The target was the C2 domain of 1-phosphatidylinositol 4,5-bisphosphate phosphodiesterase gamma plc-3 from Caenorhabditis elegans.

Target sequence: PTNTEKFATAYPIRLNVQVIGGRHLSRKDKNKGICSPFVEIEIIGMPCDTKVFQTKTIASNGLNPIWNQTFTFEIQCPEVALIRFHVEDGDFVGPKTDPFIGQAVFPVDSIRCGFRSVPLKN

Starting minibinder sequence: SELEFLKMLIKTMILPAKILKEIGPASPSDAVKMVKKRKKFVKSVEGNPELKDLIKEANKEADEFLKEWEAYIKKNGDKVESDKDLDLHFNVNN

Predicted starting complex, target first:
């Protein structure tokens, strides 16, 4: 009963997300060299909660890029929200190159405080 | 109005389920918990005839998601296909 009551009377949250770094990020076509990654962080939820932030692009470092950038989300209805991490190659390698590196998506209310290392889907 | 807010809330519950279906959840167990929580909410408002079609759609999407991902968890646990060397590190606080 508590989960239904909590959902129906949910309160807003503030979510501070520090995008620290990556490990072994690579282009789909590994023969095209070292990627220059950036991370897009998106809240997908109620229209008032929908927001996207983007890190800077790290030049030519897929092995251990470090961003150390913090973004703050104010989320009115966290119970219906998802957070998506989307990593792309910000370097220009040609008009038909797919810049996608990897992504992961979580329910917002499943994200616990603290450091997290997340394997990405490609 | 309160009715329009409820309509938007239920619509939003449908949209994230579709996104998780398309991308695949990073944590199947957490996604299943979220969908079950949403089903409980929808049940609490199911007596409202003005929400009938949205409730029907929401329940259909939830039931399809749960059938697929509960079966997945039974077979695979929380393990999902990913590049095991491809990681992102972040820190979260309130």
């Amino acid at each position: 009963p508590t989960n239904t009551e909590k959902f129906a009377t949910a309160y807003p949250i503030r979510l501070n997300v520090q995008v620290i770094g990556g490990r072994h990020l690579s282009r789909k076509d590994k023969n095209k060299g070292i990627c220059s990654p950036f991370v897009e962080i998106e809240i997908i939820g109620m229209p008032c909660d929908t927001k996207v932030f983007q890190t800077k692009t790290i030049a030519s470092n897929g092995l251990n890029p470090i961003w150390n950038q913090t973004f703050t989300f104010e989320i009115q209805c966290p119970e219906v929200a998802l957070i998506r991490f989307h990593v792309e190659d910000g370097d220009f390698v040609g008009p038909k190159t797919d810049p996608f590196i990897g992504q992961a998506v979580f329910p917002v209310d499943s994200i616990r405080c603290g450091f997290r290392s997340v394997p990405l889907k490609n | 109005s309160e009715l329009e807010f409820l309509k938007m809330l239920i619509k939003t519950m449908i949209l994230p389920a579709k996104i998780l279906k398309e991308i695949g959840p990073a944590s199947p167990s957490d996604a299943v918990k979220m969908v079950k929580k949403r089903k409980k909410f929808v049940k609490s408002v199911e007596g409202n005839p003005e929400l009938k079609d949205l409730i029907k759609e929401a329940n259909k999407e939830a039931d399809e998601f749960l059938k697929e991902w509960e079966a997945y968890i039974k077979k695979n646990g929380d393990k999902v296909e990913s590049d095991k060397d491809l990681d992102l590190h972040f820190n979260v606080n309130n």

All structures were modelled, and every effect on binding described here came from a computed interface score rather than an experiment.

The first trial combined D30N and A31P, in the binder's second helix, with L86Y in its C-terminal strand, and was expected to hurt binding greatly. L86 had packed against target L25, I101 and L120, whereas the tyrosine lay against S117, V118 and P119. Binder D87 lost its salt bridge to target R23, and position 30 drew away from target S110. Position 31 only grazed target P107 as either residue, although proline can distort a helix. No single mutation could be blamed, and the starting design remained the parent.

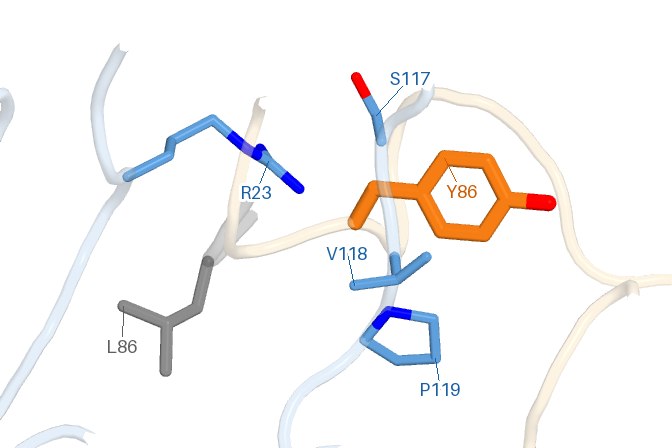
L86Y near target R23, S117, V118 and P119, with the old binder laid onto the new pose, the old side chain gray, the new one orange and target residues blue. In every panel, a dashed line is a polar contact in that particular model; the discussion ignores those that don't recur across predictions.

K37R, in the second helix, was superior by the score and became the parent. The lysine had packed on target F7 and formed a salt bridge with D109; arginine kept only the bridge, which its broad guanidinium group may have served better. The binder's strand also sat two residues out of its former register, placing L86 among target V39, W67, F85, V87 and L120. The local contacts did not explain this distant shift.

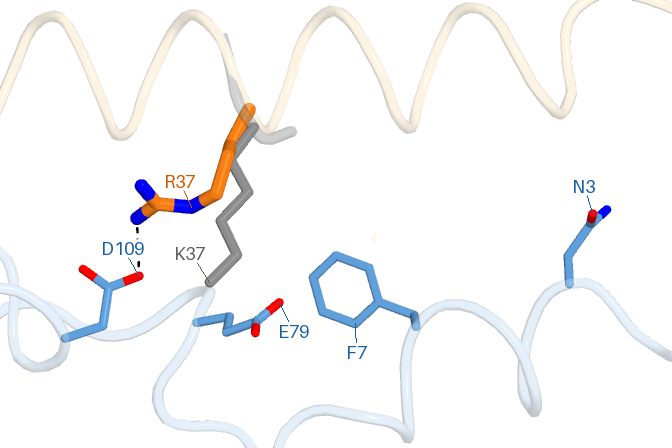
K37R with target N3, F7, E79 and D109.

In the third trial, V45A was expected to hurt and was set aside. Both residues, in the second helix, made only glancing contact with target N3. Elsewhere, binder S82 and V92 lost their packing on target P119 and C113, respectively. The cost may have been indirect, perhaps through looser packing within the binder.

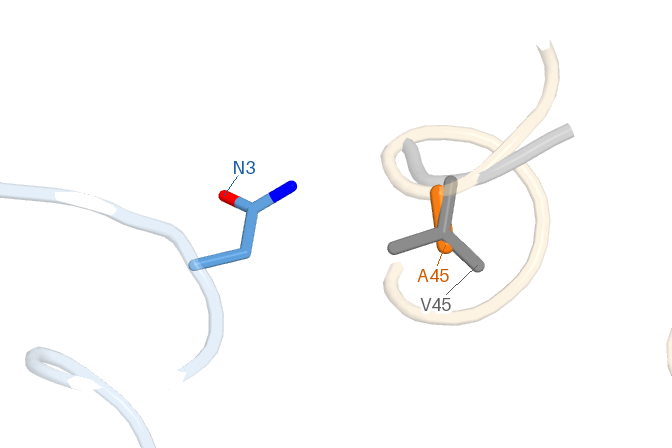
V45A beside target N3.

The fourth trial, with F5I, F41I and L86Y, proved far inferior to the parent by the score. In the first helix, position 5 kept target T4 but lost M46, while position 41 in the second helix still packed on F7. Y86 left the hydrophobic pocket around target W67 and F85 for H24, L25, I101 and L120, hydrogen bonding to S26. Its backbone partner changed from target V118 to L120. Tyrosine may have been too large and polar for the pocket, though the helix mutations could also have contributed.

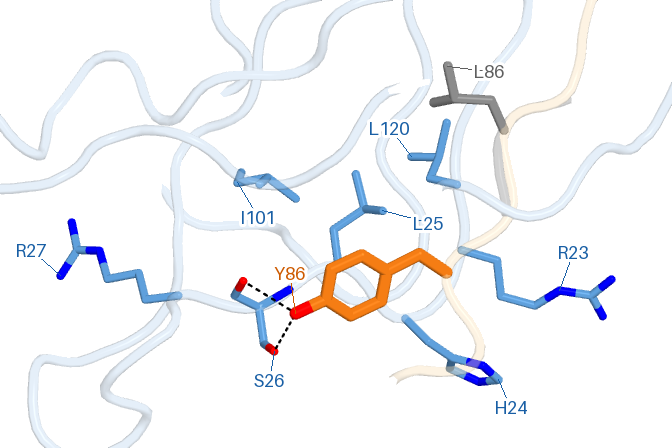
L86Y near target H24, L25, S26, I101 and L120, with the old binder laid onto the new pose.

Next, L86V alone gave a design inferior by the score. Valine also left the pocket, packing only on target H24 and L120 and pairing its backbone with L120. New hydrogen bonds from the backbone of binder D85 to target R23 and H24 evidently did not compensate. Since a smaller residue was displaced just as a larger one had been, the pocket appeared to select for leucine's shape.

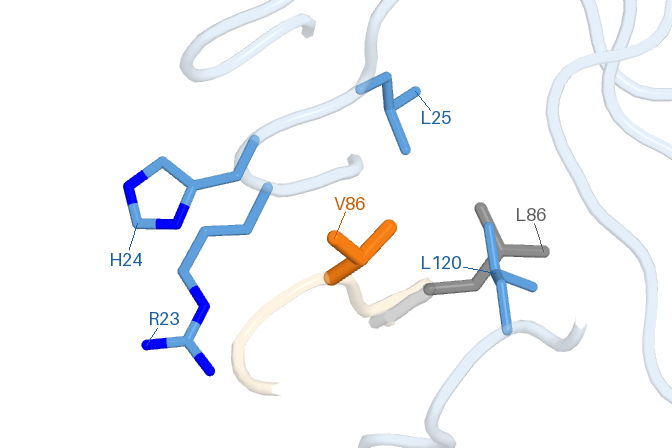
L86V near target R23, H24, L25 and L120, with the old binder laid onto the new pose.

F90A, farther along the strand, left the score essentially unchanged and was not adopted. The ring had packed on target V17, F85, I111 and R116, and alanine retained only the backbone hydrogen bond to G114. Meanwhile, binder D30 gained a salt bridge with target R116, and binder V80 reached P119. Either these gains offset the loss or the ring contributed less than its contacts suggested.

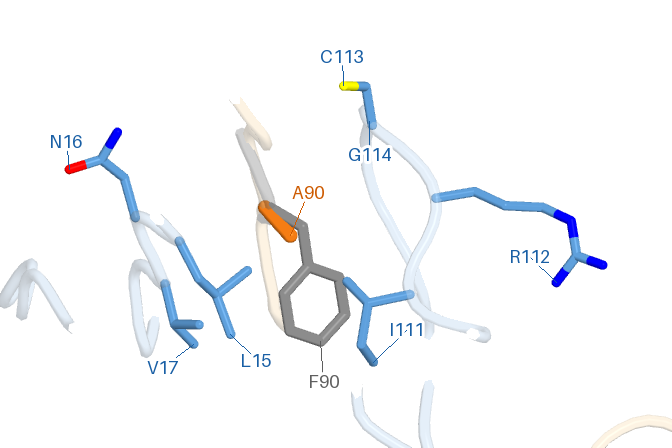
F90A with target V17, I111 and G114.

The seventh trial introduced L86M, which was expected to hurt. Methionine settled against target L25, I101, L120 and N122, again pairing with the L120 backbone, and binder D83 gained contacts with L120 and N122. Even this flexible side chain of similar size did not stay in the pocket, so hydrophobicity alone seemed insufficient. The parent kept its leucine.

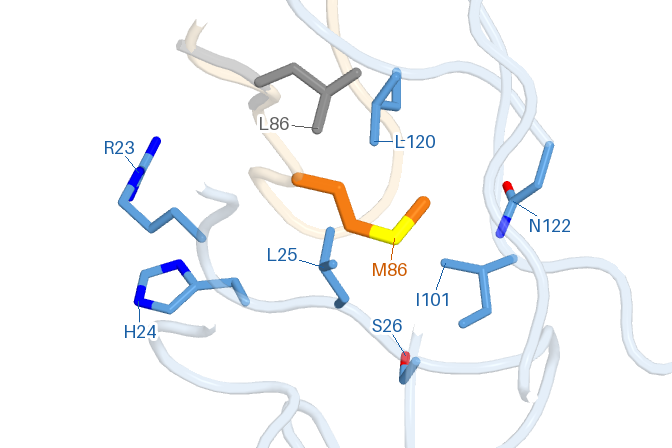
L86M near target L25, I101, L120 and N122, with the old binder laid onto the new pose.

P25W, D30V and M34L together ranked as inferior by the score. The tryptophan, in the loop between the first two helices, packed on target L82 and V105, where proline had made little contact. However, binder P16 and I19 lost target L82, and binder L20 lost V105, suggesting that the bulky ring displaced existing packing. V30 traded target S110 for P107, and L34 only brushed L82 and P107, both of which methionine had packed against. The individual costs could not be separated.

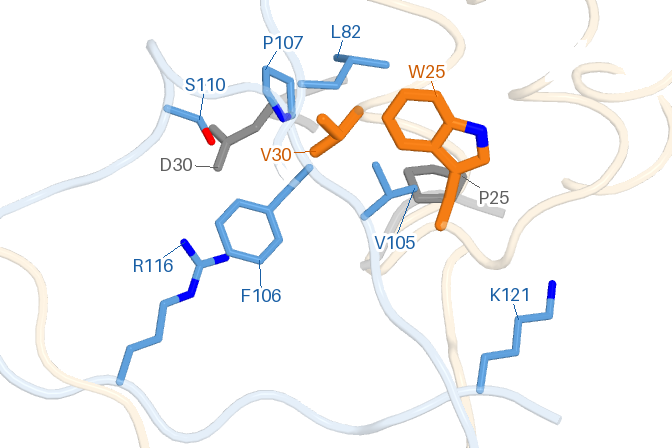
P25W and D30V with target L82, V105, P107 and S110.

On its own, D30N was expected to hurt severely. Aspartate and asparagine both packed on target S110, so the contacts offered no explanation. The two are nearly identical in shape, which pointed to the lost negative charge, perhaps useful near target R116. Both earlier trials that had neutralized this position had also lost ground, although alongside other mutations.

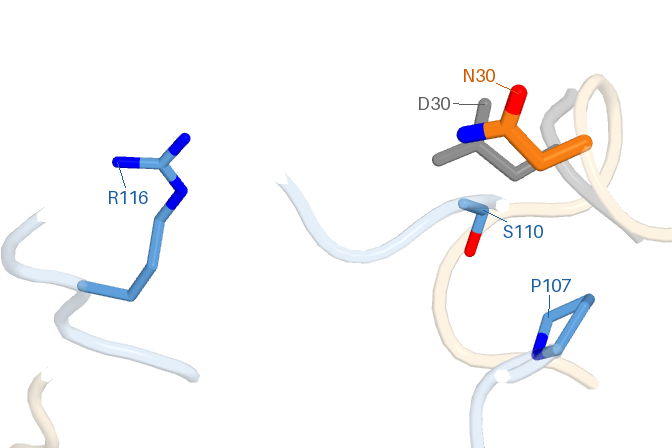
D30N with target P107, S110 and R116.

The tenth trial, F90R, also fell below the parent by the score. Arginine kept the backbone bond to target G114 and packed on F106, I111 and R116, but lost V17 and F85 and brought its positive charge close to R116. Because alanine had been tolerated here, repulsion or partial burial of the charge was a likelier cause than removal of the ring.

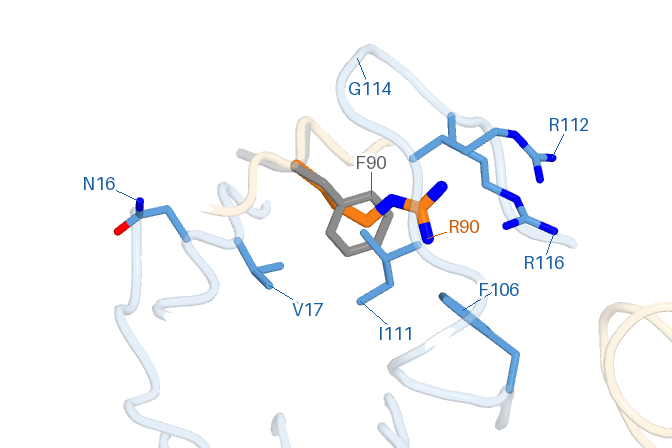
F90R with target V17, F106, I111, G114 and R116.

S82A, K84L and N93D were jointly expected neither to help nor to hurt, and none was retained. In the loop preceding the strand, A82 kept target P119 but lost the serine's hydrogen bond to the L120 backbone. L84 exchanged a hydrogen bond to target I101 for added packing on L25, I101 and N122. Near the binder's C terminus, D93 gained packing on target R14 and a hydrogen bond to N16. These gains and losses may have cancelled.

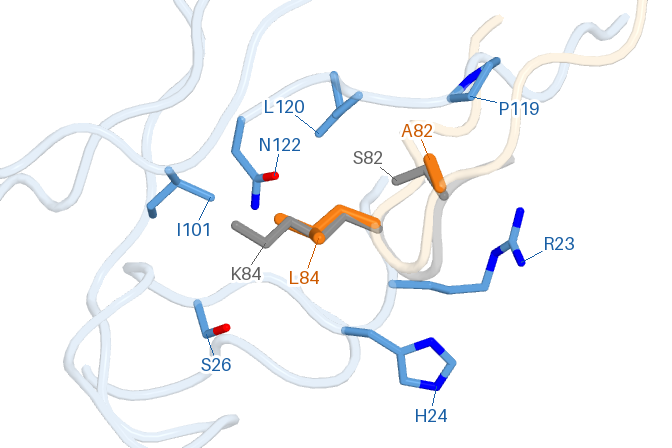
K84L and S82A with target I101, P119, L120 and N122.

Lengthening the terminal residue with N94Q was expected to hurt, and the parent stood. Asparagine had only skimmed target P12, and glutamine lay just as loosely near I13, R14, L15 and C113. Such marginal contacts did not account for the decline.

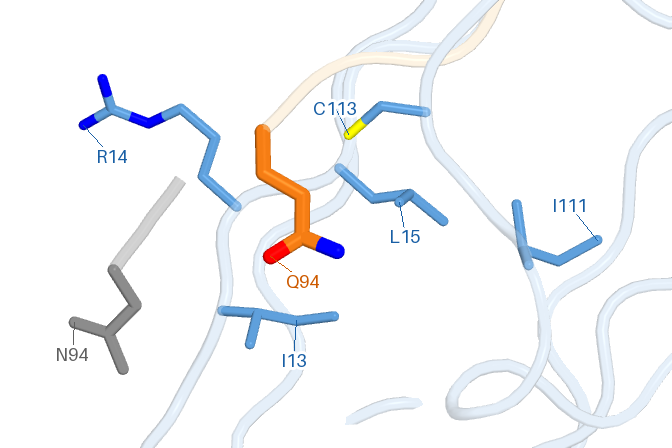
N94Q near target I13, R14, L15 and C113, with the old binder laid onto the new pose.

The thirteenth trial brought together L15K, H89K and N93S, and the resulting design, superior by the score, became the parent. In the first helix, K15 packed on target I44, which leucine had scarcely reached. K89 kept the strand's backbone bond to target Q18 while shifting its packing from G114 to F115, and S93 preserved the backbone bond to R14. Lysine's long aliphatic stem can cover a nonpolar surface while its charge stays solvated, which may have suited both sites, but no mutation was tested alone.

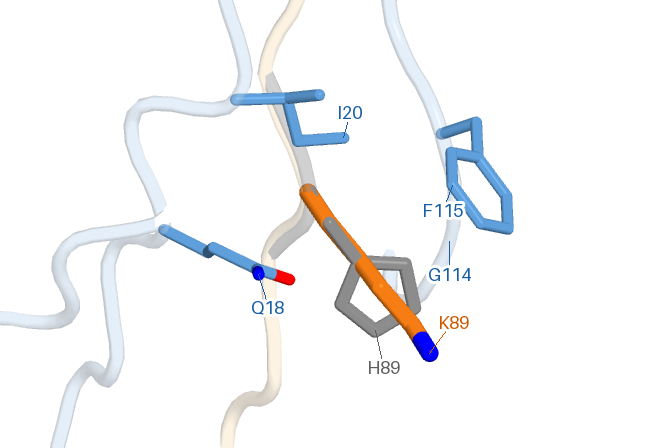
H89K with target Q18, I20, G114 and F115.

With D87E, the score was about level with that of the parent, which kept its aspartate. Both acids formed backbone bonds with target I20 and G21, a salt bridge with R23 and a hydrogen bond to S117; glutamate merely added packing on S117. This strand position seemed to accept a carboxylate at either length.

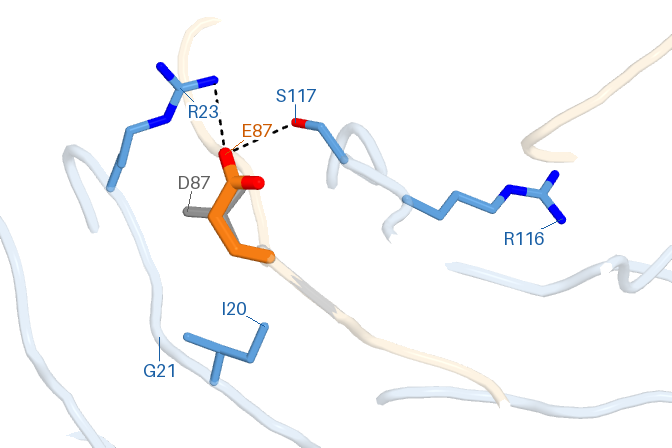
D87E with target I20, G21, R23 and S117.

R38H, in the second helix, was expected to help and was carried forward. Histidine, like arginine, hydrogen bonded to the backbone of target E79 and packed on V80. The difference appeared one helical turn away, where binder M34 gained contacts with target V80 and A81. The more compact side chain may have left room for the methionine to settle against that loop.

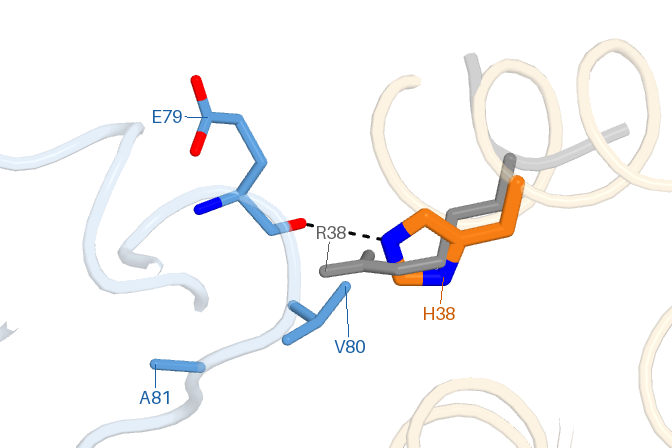
R38H with target E79, V80 and A81.

E2K, F5L and L6K, at the start of the first helix, made no appreciable difference to the score and were not kept. Position 2 lost its packing on target T2 and only grazed E5. L5 covered target T4 and A8 as phenylalanine had, and K6 replaced leucine against T4. The preserved packing suggested that this edge of the interface accepted varied side chains.

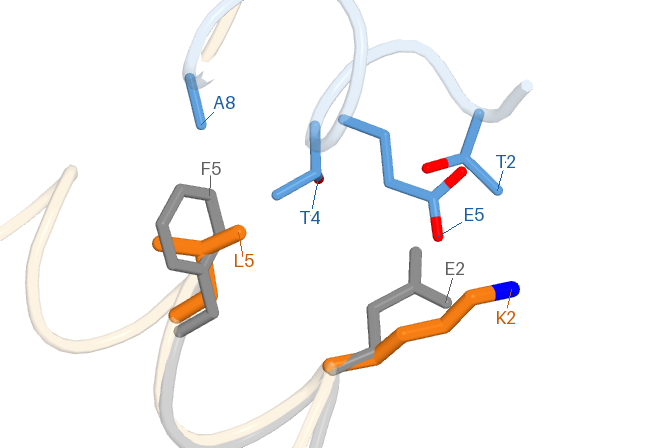
F5L and E2K with target T2, T4, E5 and A8.

The best design overall was therefore the one from the fifteenth trial, carrying L15K, K37R, R38H, H89K and N93S. It was far superior to the starting design by the score, and its interface was predicted with confidence.

Final sequence: SELEFLKMLIKTMIKPAKILKEIGPASPSDAVKMVKRHKKFVKSVEGNPELKDLIKEANKEADEFLKEWEAYIKKNGDKVESDKDLDLKFNVSN

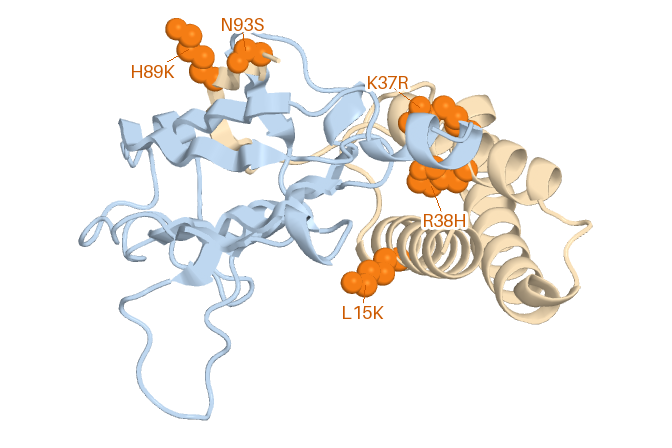
The whole final complex, with the target pale blue, the binder pale orange and the side chains that differ from the start as orange spheres.

Taken together, the predictions favored a binder that combined helical packing with an extended strand. The first helix laid largely nonpolar side chains, including M8, T12, M13, P16, I19, L20 and I23, across target F7, I44, M46, V80, L82 and V105, although none of these binder positions was varied. The second helix was best served by aspartate at 30, arginine at 37 opposite target D109, and histidine at 38, next to M34 on the target loop around V80.

The strand paired its backbone with target residues from R14 to R23 and from G114 to V118. Here the predictions favored leucine at 86, in the pocket around target W67 and F85, and accepted either acid at 87 opposite R23. Position 90 tolerated a large or a small nonpolar residue, while lysines at 15 and 89 and serine at 93 were supported only as a group. The changes the predictions most clearly discouraged were removing the charge at 30, replacing L86 even with another hydrophobic residue, and placing arginine at 90 beside target R116. Trimming V45 or lengthening N94 was also disfavored, despite how little either touched the target.